# Fitting a minibinder to the loops of phosphoglycolate phosphatase

A phenylalanine, flanked by an aspartate and a proline, sits in a loop of phosphoglycolate phosphatase from Marinobacter. This loop and a neighboring stretch bearing a lysine form the site for a 63-residue minibinder.

Target sequence: MIDTYLFDWGGTLMVDFPGTPGKMCDWKVVQAVDGAPEALEFLSQSAKIYVATGAEESSESEIKGAFSRVGLDKFVSGYFCKSNVGLPKGSPEFLEAILNRLGLPASRAAVVGDSFVKDIKPAMRLGIKPIWLTQENAPRGTEVRVIRSLRELCI

Starting binder: MPLSPDERAVVAEYRQLLRNNLREFLRELRDNPGSRALRRRYADGFQIIVAQMRQELRRRRGR

The two are predicted to dock like this:
Amino acid sequence: MIDTYLFDWGGTLMVDFPGTPGKMCDWKVVQAVDGAPEALEFLSQSAKIYVATGAEESSESEIKGAFSRVGLDKFVSGYFCKSNVGLPKGSPEFLEAILNRLGLPASRAAVVGDSFVKDIKPAMRLGIKPIWLTQENAPRGTEVRVIRSLRELCI
Amino acid sequence: MPLSPDERAVVAEYRQLLRNNLREFLRELRDNPGSRALRRRYADGFQIIVAQMRQELRRRRGR
Repeated sequence: MIDTYLFDWGGTLMVDFPGTPGKMCDWKVVQAVDGAPEALEFLSQSAKIYVATGAEESSESEIKGAFSRVGLDKFVSGYFCKSNVGLPKGSPEFLEAILNRLGLPASRAAVVGDSFVKDIKPAMRLGIKPIWLTQENAPRGTEVRVIRSLRELCI
Repeated sequence: MPLSPDERAVVAEYRQLLRNNLREFLRELRDNPGSRALRRRYADGFQIIVAQMRQELRRRRGR
């Protein structure tokens, strides 16, 4: 049973505006991805929700601050980033460290992200349920749940 | 109706954000010229930025 969700931040829960300088908590424009409030509210009723981000410059409190600006922080149980994990997100060790800190087997967790290379492949390698938010088709021969909208998580 | 100094500052901030985002769009488009997903993502982002600018200007004018 999946009872823990690890969400990516930019492009998954909050809109990424590429080329914007500075930290998202300080951006002029912040926006929740369409369907994010509905999905997080639904999942939080039966699961724990964490953010697992590759952000290198943002602290945990700054990430929480950005989520607060869009009203999502109340659904999130914790934020994992390079500064508090001590590892970059691009390696499978990042997700493994998170599972260890939560005392959680991979079989109880799912990863939700928009990047196949950065989010989905590392999850697959660790046996974490991969959920790919994309308008593209999954590569042939992969077992990945593809969703086109976060609202598909409300089923 | 002419923009106040505060309103001009707001427009300037949003214009810089649009300019930064357009630069990044053109960079990614060079590598993926046929990508409809890329074009839609940036179009959606541009619309969000413009909508928030309009809302902020309306708030400052008491609407």

Every structure and every effect on binding described here comes from computation, not experiment.

In the starting model, binder helices 1 and 2 lie against target residues V15 to T20 and K28 to Q31. Each variant adds a binder mutation to the working design, meaning the best so far, and is compared with it.

## Where the helices meet the loops

Problem: What does Y42R, on helix 2, do to the starting design?

Solution: It is predicted to be strongly deleterious. Binder Y42 rests against target P18, whereas the arginine variant cannot be placed reliably. Aromatic rings pair well with proline, and a flexible, charged chain may be a poor substitute.

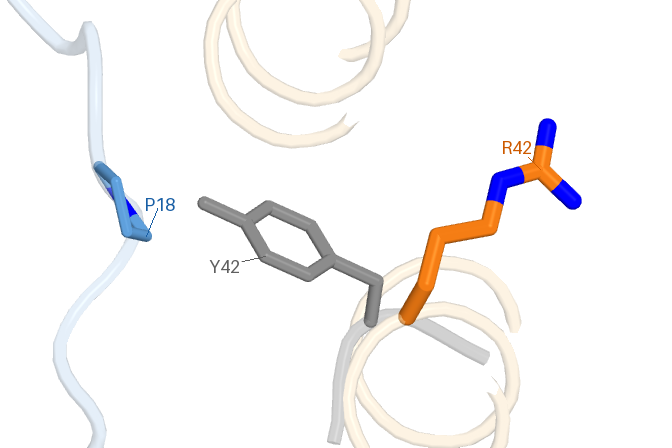
Y42R is overlaid on the earlier pose beside target P18, with the old side chain gray, the new one orange and the target blue. The close-ups each come from a single predicted structure, whose polar contacts are dashed; some don't hold up in repeat predictions, and the text doesn't count them.

Problem: How does Y14V, on helix 1, fare?

Solution: The modelled interface deteriorates sharply. Binder Y14 lies against target K28 and V29, and with valine no dependable pose emerges. Valine is probably too short to cover the same surface.

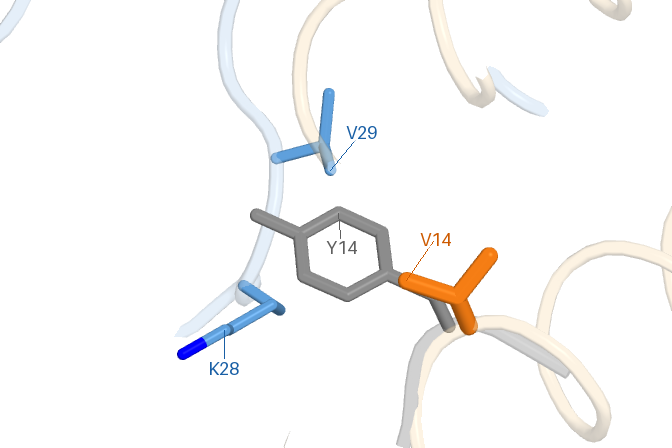
Y14V is overlaid on the earlier pose near target K28 and V29.

Problem: What happens with Y42F, which removes only a hydroxyl?

Solution: The variant is predicted to bind far more weakly. Phenylalanine could in principle still meet target P18, yet the binder's placement becomes uncertain. The hydroxyl seems to matter, though the contacts do not show why.

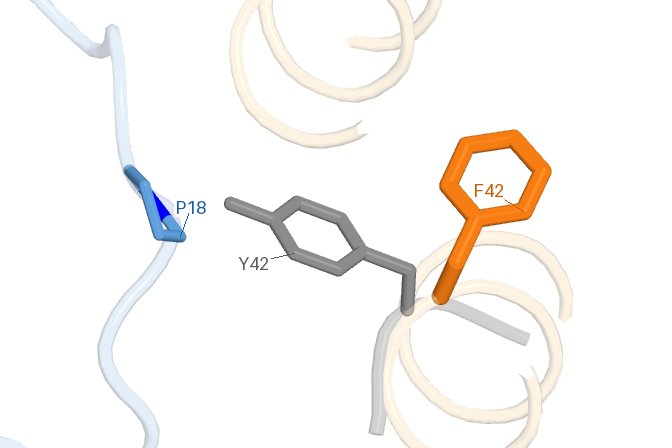
Y42F appears on the earlier pose beside target P18.

Problem: What is the effect of L17H, on helix 1?

Solution: It is predicted to destabilize the complex greatly. Binder L17 nestles against target T20 and V29, while the histidine variant finds no convincing fit. A rigid, polar ring likely suits their methyl groups less well than leucine does.

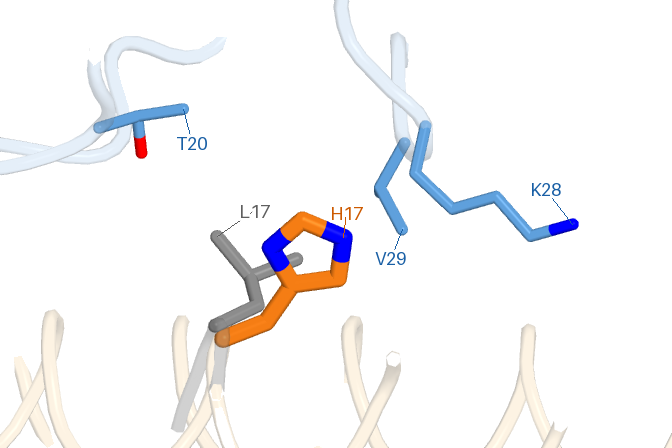
L17H is laid onto the earlier pose among target T20, K28 and V29.

Problem: How does helix 1 respond to N21V?

Solution: Weaker binding is predicted. Binder N21 donates a hydrogen bond to the backbone of target P18, which a valine side chain cannot do. That loss may explain why the variant's pose is uncertain.

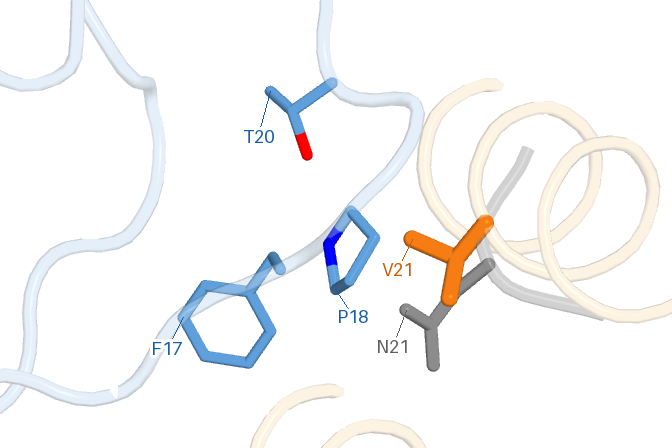
N21V is shown with target F17, P18 and T20.

Problem: What follows from I48Q, on helix 2?

Solution: This mutation is predicted to be highly deleterious. Binder I48 fits against target V15, F17 and Q31, and glutamine leaves the docking unresolved. A polar amide presumably matches this largely greasy patch poorly.

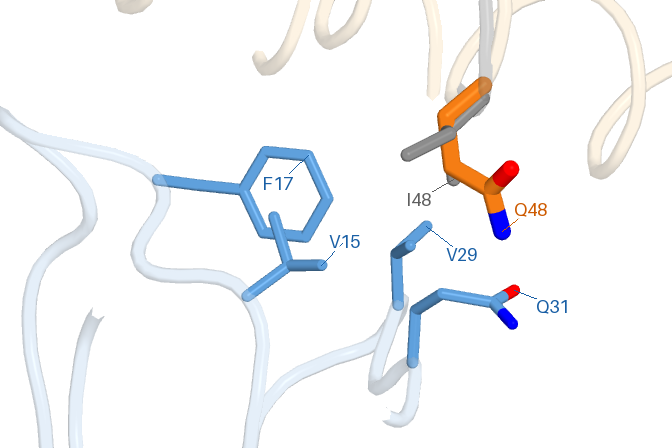
I48Q sits on the earlier pose with target V15, F17, V29 and Q31.

## Along the phenylalanine loop

Problem: What does G45N do by adding a side chain to helix 2?

Solution: The variant is predicted to bind far more tightly, and it becomes the working design. Binder G45 only grazes target F17, but asparagine packs against that residue and hydrogen bonds to the backbone of target D16. It seems to fill unused space while giving the backbone a polar partner.

Elsewhere, binder E13 gains packing against target K28, and binder R41 takes over from Y42 in touching target P18.

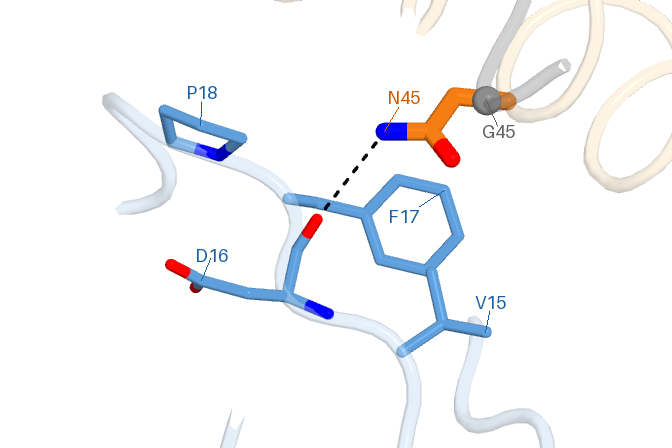
G45N is shown with target V15, D16, F17 and P18.

Problem: With G45N in place, how does E24N, on helix 1, perform?

Solution: The modelled interface deteriorates badly. Binder E24 lies along target P18 and G19, and the asparagine variant has no trustworthy pose. Lost reach may be responsible, although the charge changes too.

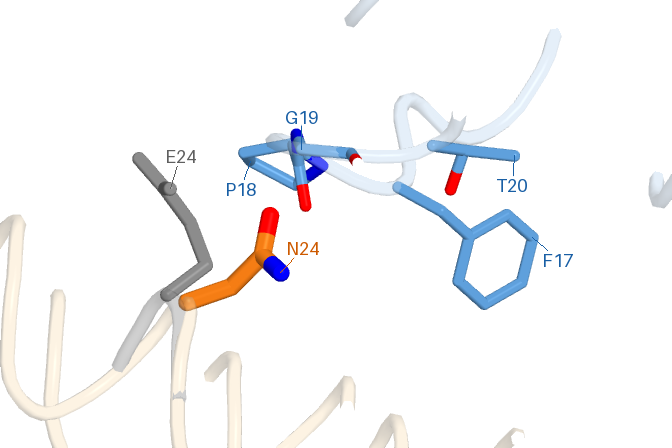
E24N is overlaid on the earlier pose by target F17, P18, G19 and T20.

## The lysine stretch and its neighbors

Problem: What comes of Y14D?

Solution: Much weaker binding is predicted. The tyrosine that covers target K28 and V29 is gone, and so is any reliable pose. Aspartate might seem a natural partner for lysine, but this result and Y14V together suggest that the position needs a broad packing surface.

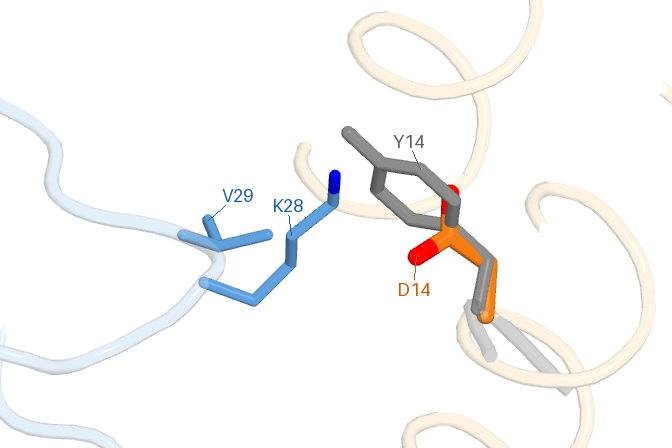
Y14D appears on the earlier pose with target K28 and V29.

Problem: How does E56L, late in helix 2, affect the complex?

Solution: It is predicted to be destabilizing. Binder E56 forms a salt bridge with target K28, whereas leucine makes no lasting contact with the target. The charge pair is apparently lost with nothing gained in return.

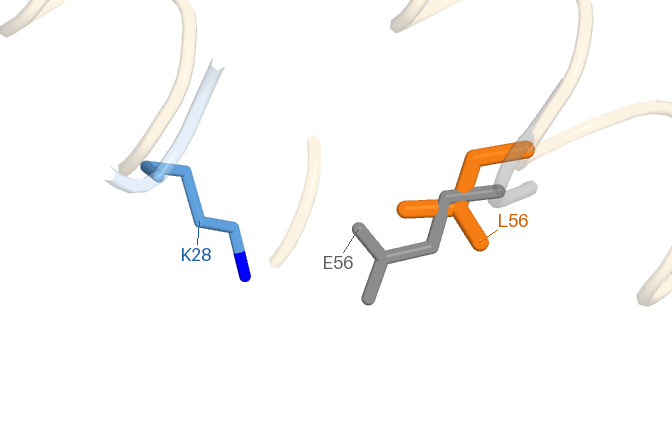
E56L is shown with target K28.

Problem: What about I48V, which trims a single carbon?

Solution: It is predicted to be strongly deleterious. Isoleucine touches target V15, F17 and Q31, but with valine the binder's position is in doubt. Taken with I48Q, this suggests that size and shape matter here along with hydrophobicity.

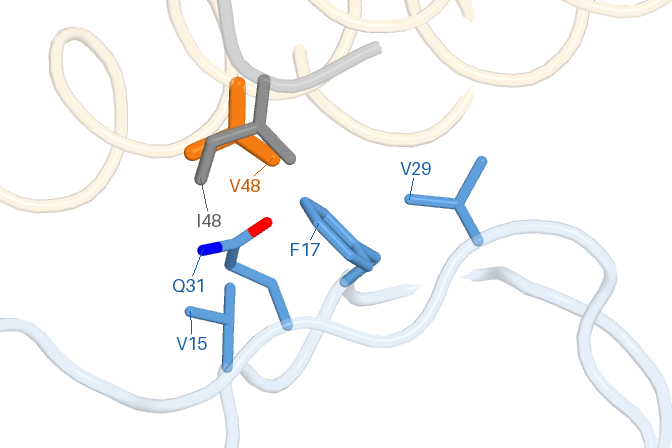
I48V is shown among target V15, F17, V29 and Q31.

Problem: What does E13G change on helix 1?

Solution: The variant is predicted to bind much more weakly. Binder E13 both packs against target K28 and forms a salt bridge with it. Glycine has no side chain for either job and may also loosen the helix. No clear pose remains.

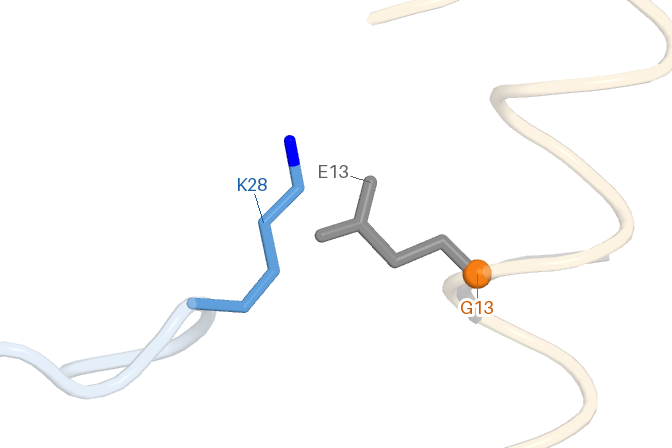
E13G is laid onto the earlier pose beside target K28.

Problem: How does E56D, a shorter acid, compare?

Solution: The modelled interface deteriorates. Aspartate keeps the salt bridge that glutamate makes with target K28, so the contacts alone do not explain the result. The longer glutamate may reach it with better geometry.

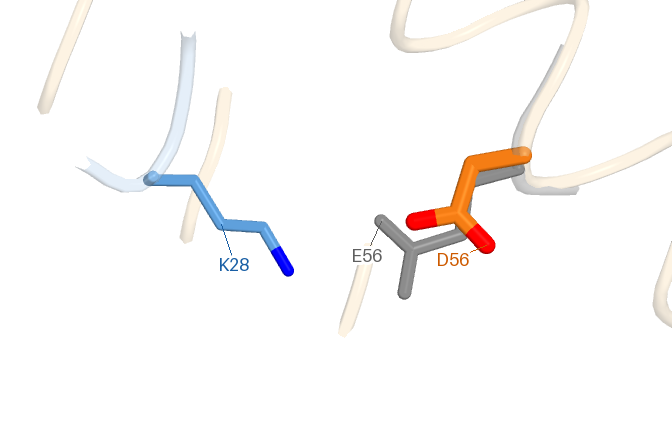
E56D is drawn next to target K28.

Problem: What is the result of E13M?

Solution: A large destabilization is predicted. Methionine is long enough to lie along target K28 as glutamate does, but it cannot form the salt bridge, and the variant's placement is unreliable. Together with E13G, this points to a need for the negative charge.

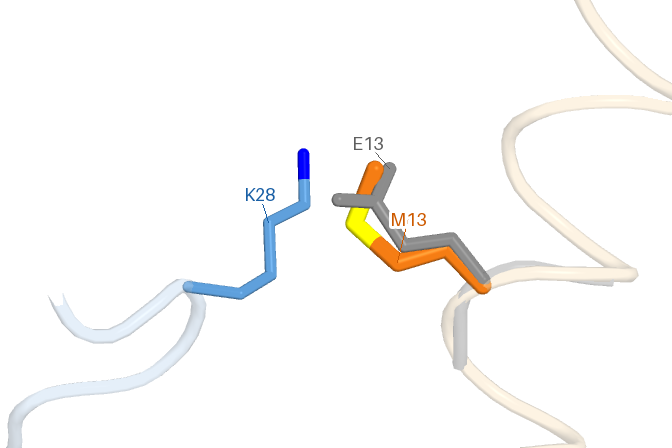
E13M sits on the earlier pose near target K28.

Problem: What happens when E56K reverses a charge?

Solution: It is predicted to be severely deleterious. An acidic partner of target K28 becomes a positive neighbor, and the model settles on no credible arrangement. Repulsion could explain why lysine fares worse here than leucine or aspartate.

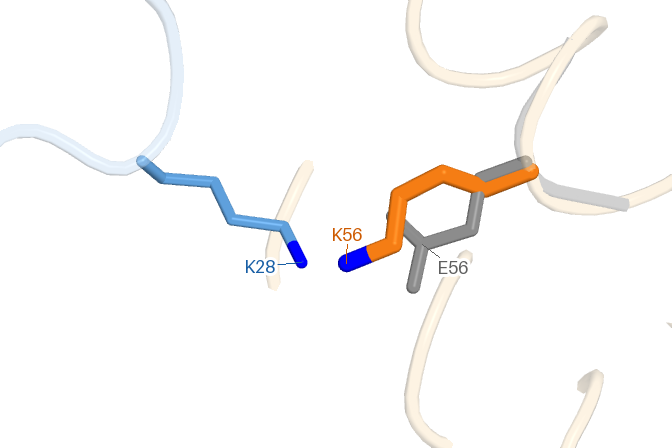
E56K is overlaid on the earlier pose with target K28.

## Beside the loop proline

Problem: What does N21Q, a longer amide, do on helix 1?

Solution: It is predicted to be beneficial, and it joins the working design. In the G45N background, binder N21 no longer holds a consistent target contact. Glutamine hydrogen bonds to the backbone of target P18 and also packs against target F17. Its extra carbon plausibly brings the amide, a group valine lacks, back within reach.

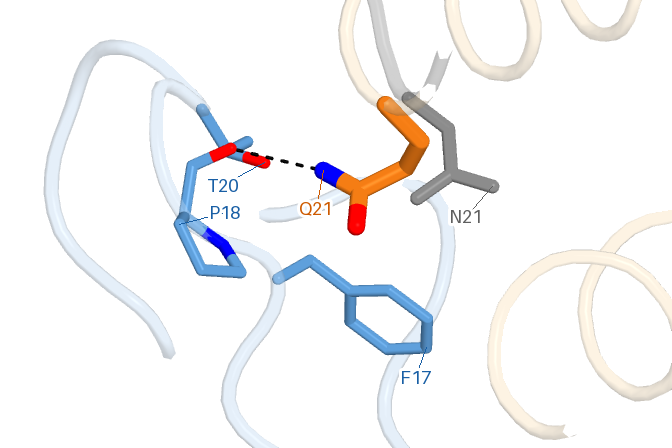
N21Q is shown with target F17, P18 and T20.

## The whole interface

The best design overall is G45N+N21Q, which has a confidently modelled interface and is predicted to bind far more tightly than the start.

Final binder: MPLSPDERAVVAEYRQLLRNQLREFLRELRDNPGSRALRRRYADNFQIIVAQMRQELRRRRGR

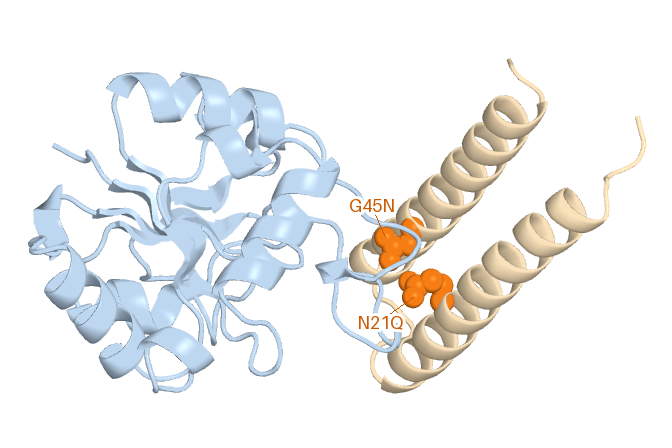
The final complex has the target in pale blue and the binder in pale orange, with the G45N and N21Q side chains as orange spheres.

Along the target's phenylalanine loop, the predictions favor amides that hydrogen bond to the backbone while packing against target F17: asparagine at binder position 45 and glutamine at 21. Binder I48 and I49 add hydrophobic contact with the same phenylalanine. Binder E24, R41 and Y42 all touch target P18 in the final model, where R41 also forms a salt bridge with target D16.

Around target K28, the predictions favor glutamates at binder positions 13 and 56, with binder Y14 and L17 covering target K28 and V29. Binder Q52, which no variant tests, rests on target V29 and hydrogen bonds to target Q31 and the V30 backbone.

The predictions argue against shrinking binder Y14, making L17 or I48 polar, and removing or reversing the negative charges beside the target's lysine. Even the conservative Y42F, I48V and E56D are disfavored. The better modelled designs keep those fitted side chains and add reach where the binder makes little contact.